Design review of a minibinder against a Physcomitrium patens syntaxin 6/10/61 N-terminal domain-containing protein

Target sequence: MSLSDPFYLVKLEIQDTVTKLQSTFARWEQLPFSSTERSVLSKELLSSCENIEWQVDELDKVTGVVENDPARFSVDAAEIERWRKWSS

Starting binder, 72 residues: PPPGSPEGRLERRLRDTRRAIPLLREATRRLQYYIRLAEAIQRSPGGTPAASAEAAAKRAAIIDELLEILKF

In silico complex, binder last:
């Protein structure tokens, strides 16, 4: 886990959404067309695509913030640990 | 900046992330298209099995593409 990577949490969210979508897709492909479950999963798949779009938009925003202030986002884990110790 | 430095690592992450964003958007839009197409086909359950299998393969390939893009 890289706490010094400002994109890590958003990247992890996108990866989690895609992994869940992959699993949902596998189940969806096995179901008959008339299945109520298939209809529910179709809506879930489309909702997941919308979530990915929003998460990519968030990634884009983070990228812009980092590009405008790169020194702020170069703080390493050791410095963060020291601050946490003093502020506890 | 040296690639092992904090600044060099951040610069690489920025570059990789900027490359990934449009690829993720495009792959996601293609996946949405094929999901909606599959829903439209549901109204015609007598559709060809070959077309259905090909569409399923295309959807699976796009999902794999998303996972590959995220390996940066």

The site was a long, mostly helical surface. The binder's first helix ran from target F7 and V66, past L59, V56 and C49, to W28 and F33, with the target's acidic D57, D60 and E67 alongside. Its second helix covered target I14, V18, L21 and F25.

All structures and outcomes were computed by predicting and comparing complexes, and none was measured. Each trial mutated the best binder so far, called the template.

Trial 1. T17->L + R25->G + L31->V changed the first helix, where T17 touched target F7 and L59, R25 formed salt bridges with target D57 and D60, and L31 met target L21 and C49. After these mutations, predicted affinity was far lower. L17 kept the same partners, but G25 lost both bridges and V31 no longer reached target L21. Those losses and glycine's poor helix propensity may all have contributed.

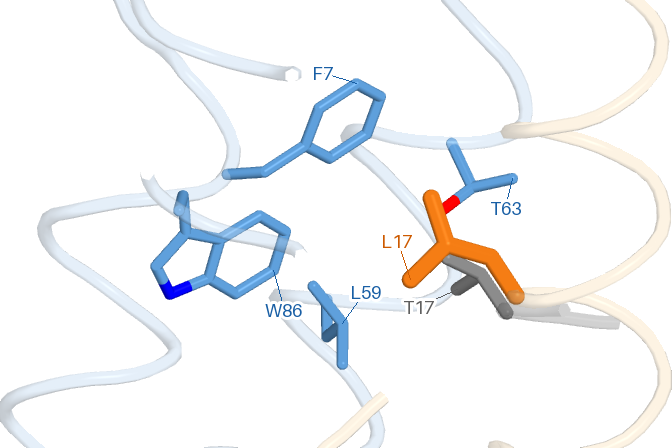
Binder T17->L near target F7 and L59, with the old side chain gray, the new one orange and target residues blue. Here and below, any dashes link polar atoms that lie close in one sampled model; some don't hold up in repeat predictions, and the text doesn't count them.

Trial 2. L24->F + L70->F enlarged a leucine on each helix, the first touching target V56 and the second target I14 and Q15. The pair probably left the binder holding far less tightly, by prediction. F24 added target I14, V18 and I52, while F70 reached target K11 and L59. Both rings met target I14, so they may have crowded a space better suited to leucines.

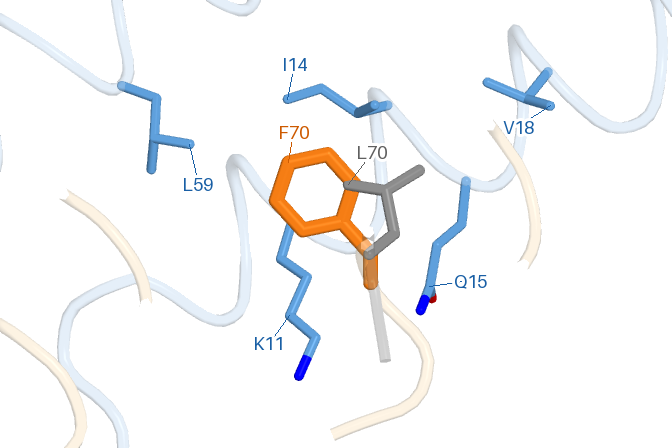
Binder L70->F near target K11, I14, Q15 and L59.

Trial 3. E7->P + L31->E replaced a glutamate that grazed target S74 and the leucine against target L21 and C49. With these mutations, predicted affinity fell sharply, and the binder could not be placed reliably. A charge in a hydrophobic patch was a plausible cause, though proline could also have disturbed the first helix.

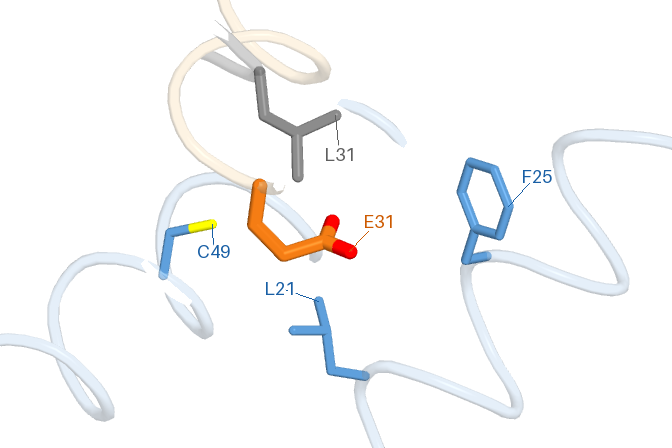
Binder L31->E near target L21, F25 and C49.

Trial 4. L14->A + I41->V + P45->A shortened a leucine lying against target F7, V66 and E67 and changed two residues without steady target contacts. In the predictions, the set appeared neutral. A14 only brushed its neighbours, and binder L10 lost target V66 and P70, suggesting that some packing at this end was dispensable.

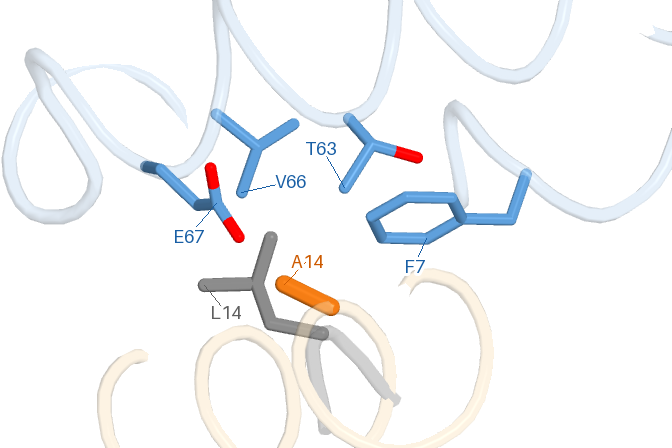
Binder L14->A near target F7, T63, V66 and E67.

Trial 5. L14->D + L24->D put acids in place of leucines that touched target F7, V66 and E67, and target V56, respectively. When they entered the template, modelled binding was greatly weakened, and no dependable arrangement of the complex emerged. Since alanine had been tolerated at 14, lost bulk there seemed a less likely cause than burying charges near an acidic surface or destabilizing the helix.

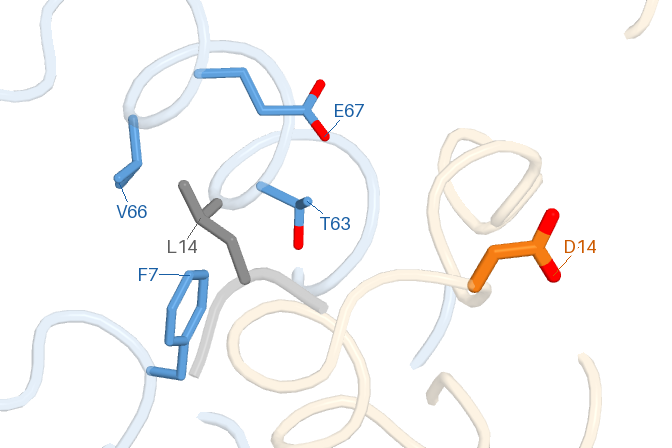
Binder L14->D, laid onto the template's pose, near target F7, V66 and E67.

Trial 6. R13->K + I21->L + I35->L made conservative swaps along the first helix. R13 had bridged to target D5, I21 touched target L59 and D60, and I35 touched target L45 and L46. Afterwards, predicted affinity was about the same. K13 traded the bridge for a hydrogen bond to the target's S4 backbone, L21 kept its partners, and L35 added target W28. Similar chemistry apparently did similar work.

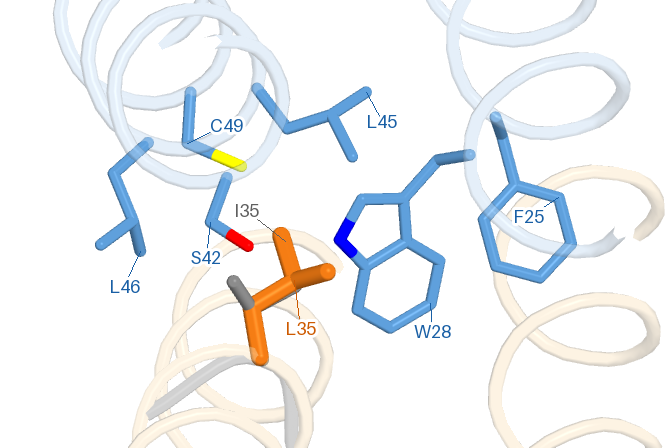
Binder I35->L near target W28, L45 and L46.

Trial 7. R13->K + A38->Y + A56->S altered the arginine at target D5 and F7, an alanine against target W28, and another just within reach of target E29. The binder was predicted to hold about as tightly. K13 kept the salt bridge this time, while Y38 and S56 made hydrogen bonds to target R38 and E29, respectively. These may have done little more than replace bonds to water.

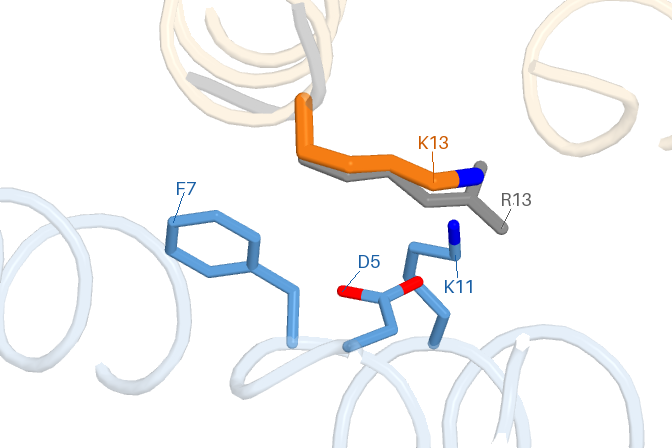
Binder R13->K near target D5, F7 and K11.

Trial 8. P6->A + R13->M + Q42->N changed both ends of the first helix, where P6 met target S74, R13 paired with target D5, and Q42 hydrogen-bonded to target R38. Computed affinity stayed roughly where it was. A6 made only faint contact, M13 lay along target D5, P6 and F7, and N42 bonded to the target's F33 backbone. The salt bridge at 13 therefore seemed optional.

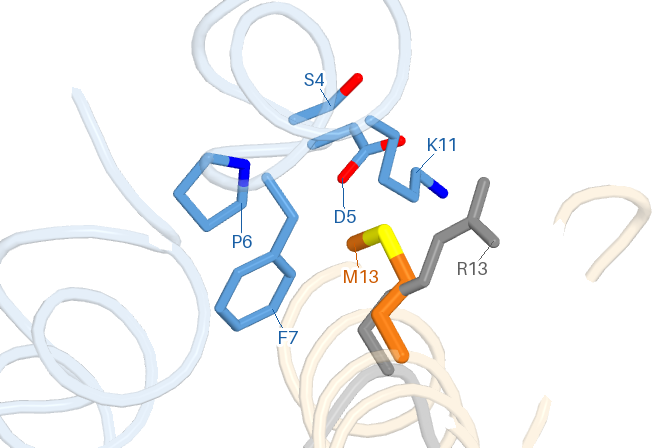
Binder R13->M near target D5, P6 and F7.

Trial 9. L10->Y + L31->W + E39->Q replaced a leucine among target P6, V66, P70 and F73, the leucine at target L21 and C49, and a glutamate beside target S42. The set appeared to compromise predicted binding severely. Y10 and Q39 made hydrogen bonds to the target backbone, W31 exchanged target C49 for F25, and binder L14, T28 and R36 lost contacts. The larger rings may have displaced the helix, though neither was tested alone.

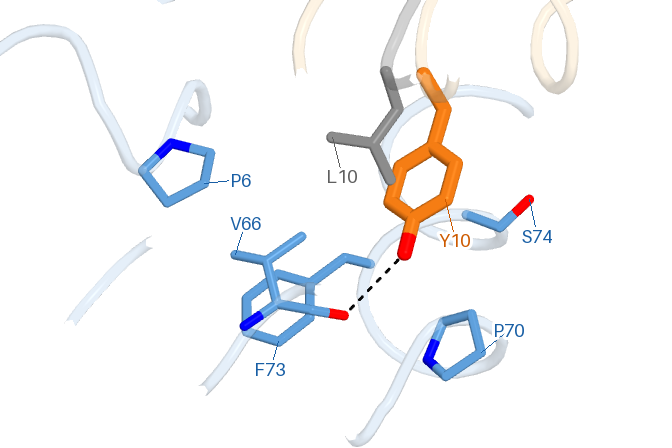
Binder L10->Y near target V66, P70 and F73.

Trial 10. I21->L + R25->W changed the isoleucine at target L59 and D60 and the arginine bridging target D57 and D60. Once both were in the template, predicted binding was weakened. L21 kept its partners, while W25 lay against target E53, V56 and D57 without the bridges. Because I21->L had been tolerated in trial 6, a bulky ring on this acidic patch was the likelier cause.

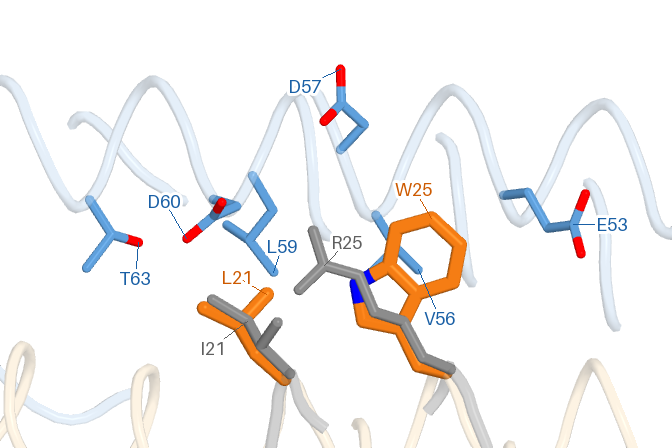
Binder I21->L + R25->W near target E53, V56, D57, L59 and D60.

Trial 11. R25->L + L67->I replaced the same bridging arginine and a second-helix leucine touching target V18. After the change, expected affinity was about the same. L25 met target E53 and V56, I67 scarcely reached the target, and binder R29 formed a salt bridge with target E53. That bridge may have compensated, so lost charge at 25 probably did not alone explain trials 1 and 10.

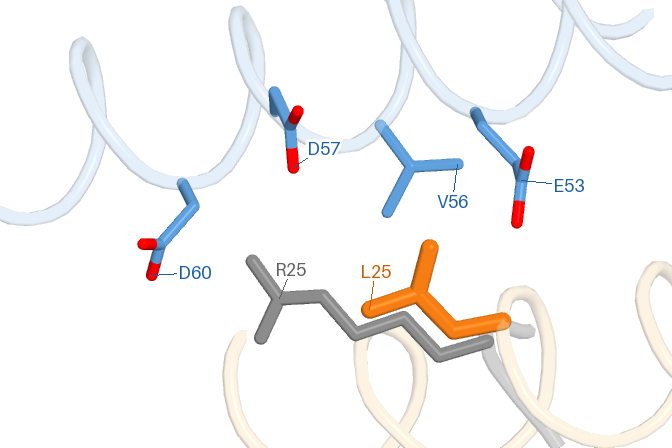
Binder R25->L near target E53, V56, D57 and D60.

Trial 12. L14->M + L66->A changed the leucine at target F7, V66 and E67 and a second-helix leucine on target V18. This probably left the modelled binder holding less tightly. M14 kept its partners and added target T63, whereas A66 lost steady contact and binder R59 lost target W28 and E29. Loosening of the second helix was the more plausible explanation.

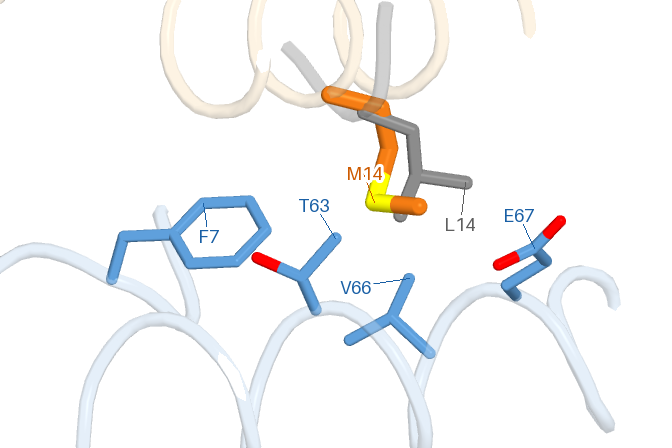
Binder L14->M near target F7, T63, V66 and E67.

Trial 13. E39->F + F72->S replaced the glutamate beside target S42 and the terminal phenylalanine resting against target K11. With this pair, predicted affinity rose, and the variant became the template. F39 contacted target W28, S42, L45 and L46, while S72 kept only the backbone hydrogen bond to target K11. Either added hydrophobic cover at 39 or a small polar terminus could have helped.

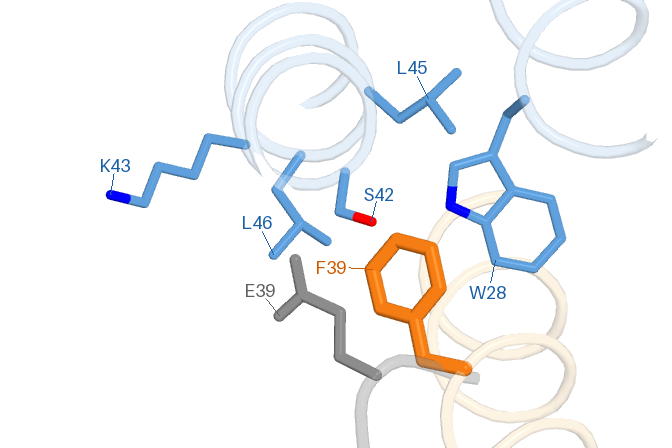
Binder E39->F near target W28, S42, L45 and L46.

Trial 14. F39->E + R59->M + L67->F removed the new ring from target W28, L45 and L46 and changed the second helix. There R59 had touched target F25 and bridged to E29, and L67 had met target Q15, V18 and T19. The set appeared to boost predicted binding and became the template, retaining S72. E39 again touched only target S42, M59 kept target F25 without the bridge, and F67 lay across target V18, T19 and Q22. Better nonpolar packing by the second helix was a reasonable inference, although no mutation was isolated.

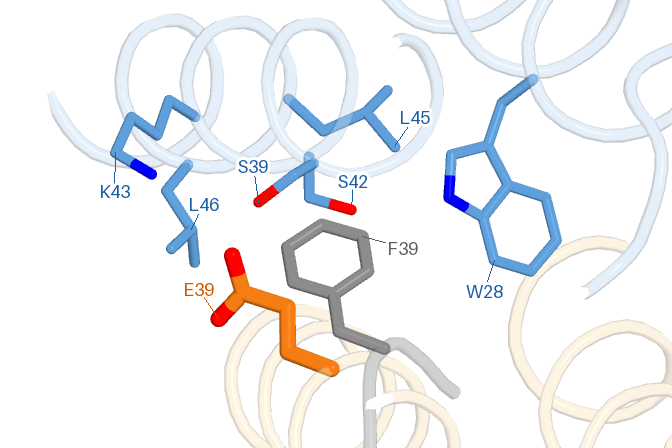
Binder F39->E near target W28, S42, L45 and L46.

Trial 15. R36->K + A60->G changed residues touching target L46 and F25, respectively. When they were introduced, computed binding was essentially unchanged, and the template was kept. K36 still met target L46, presumably through its similar aliphatic stem, while G60 only skimmed target F25, suggesting that the alanine methyl contributed little.

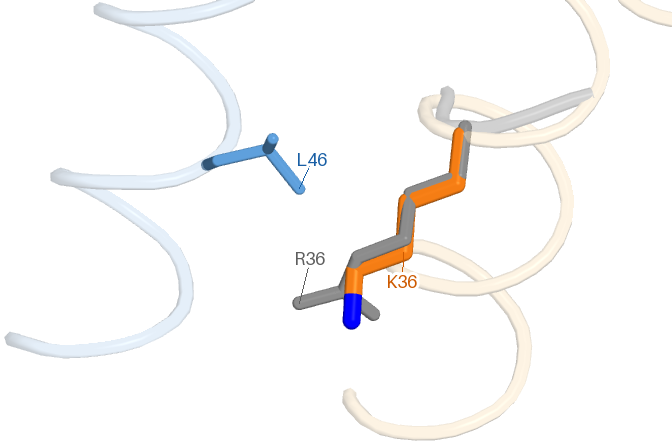
Binder R36->K near target L46.

Trial 16. P1->L + L24->K + F67->T changed the free N-terminal residue, the leucine on target V56, and the ring across target V18, T19 and Q22. After these mutations, predicted affinity was lower. L1 made no steady contact, K24 still met target V56, T67 hydrogen-bonded to target Q22, and binder L66 lost target V18. A charge in nonpolar surroundings, reduced cover of target V18, or both could have been responsible.

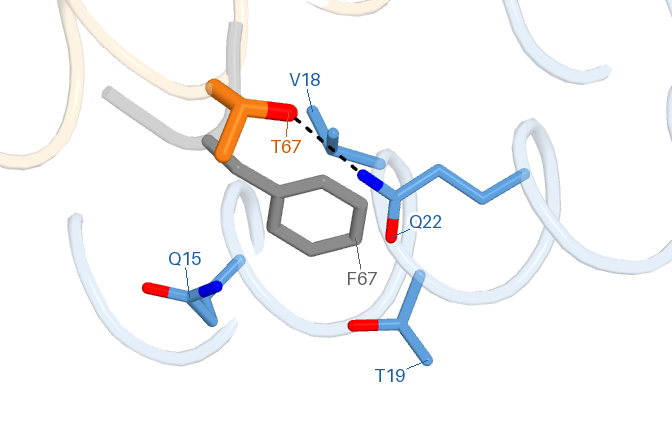
Binder F67->T near target V18, T19 and Q22.

The best design came from trial 14. It carried R59->M + L67->F + F72->S and was predicted to bind far better than the start, with a confidently modelled interface.

Final binder: PPPGSPEGRLERRLRDTRRAIPLLREATRRLQYYIRLAEAIQRSPGGTPAASAEAAAKMAAIIDELFEILKS

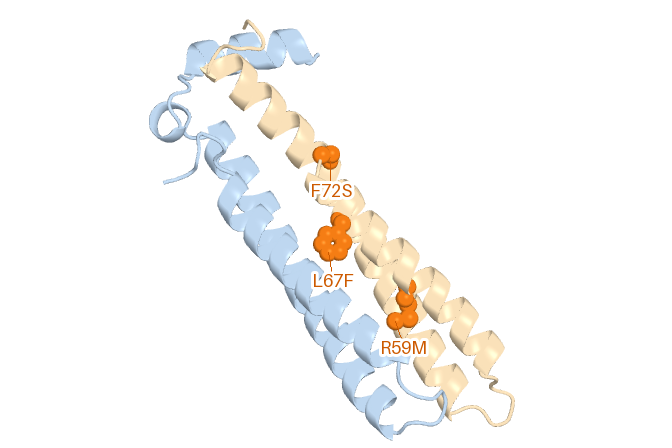
The final complex, with the target pale blue, the binder pale orange and side chains that differ from the start as orange spheres.

The predictions favored a binder with medium-sized, largely nonpolar side chains along the middle of its first helix: I21 and L24 at target L59 and V56, L31 at target L21 and C49, and isoleucine or leucine at 35 against target L45 and L46. On the second helix, they favored M59 and I63 over target F25, L66 and F67 around target V18, and L70 at target I14, followed by a terminal serine. Binder R18 and R25 complemented the target's acidic edge, although leucine was tolerated at 25. Position 13 accepted lysine or methionine, and the best design did not need a ring at 39.

The changes to avoid, each seen only alongside other mutations, were charges at binder 14, 24 or 31, aromatic rings at 10, 24, 31 or 70, glycine or tryptophan at 25, and shortening to valine at 31, alanine at 66 or threonine at 67. Extra contacts or hydrogen bonds did not reliably raise predicted affinity.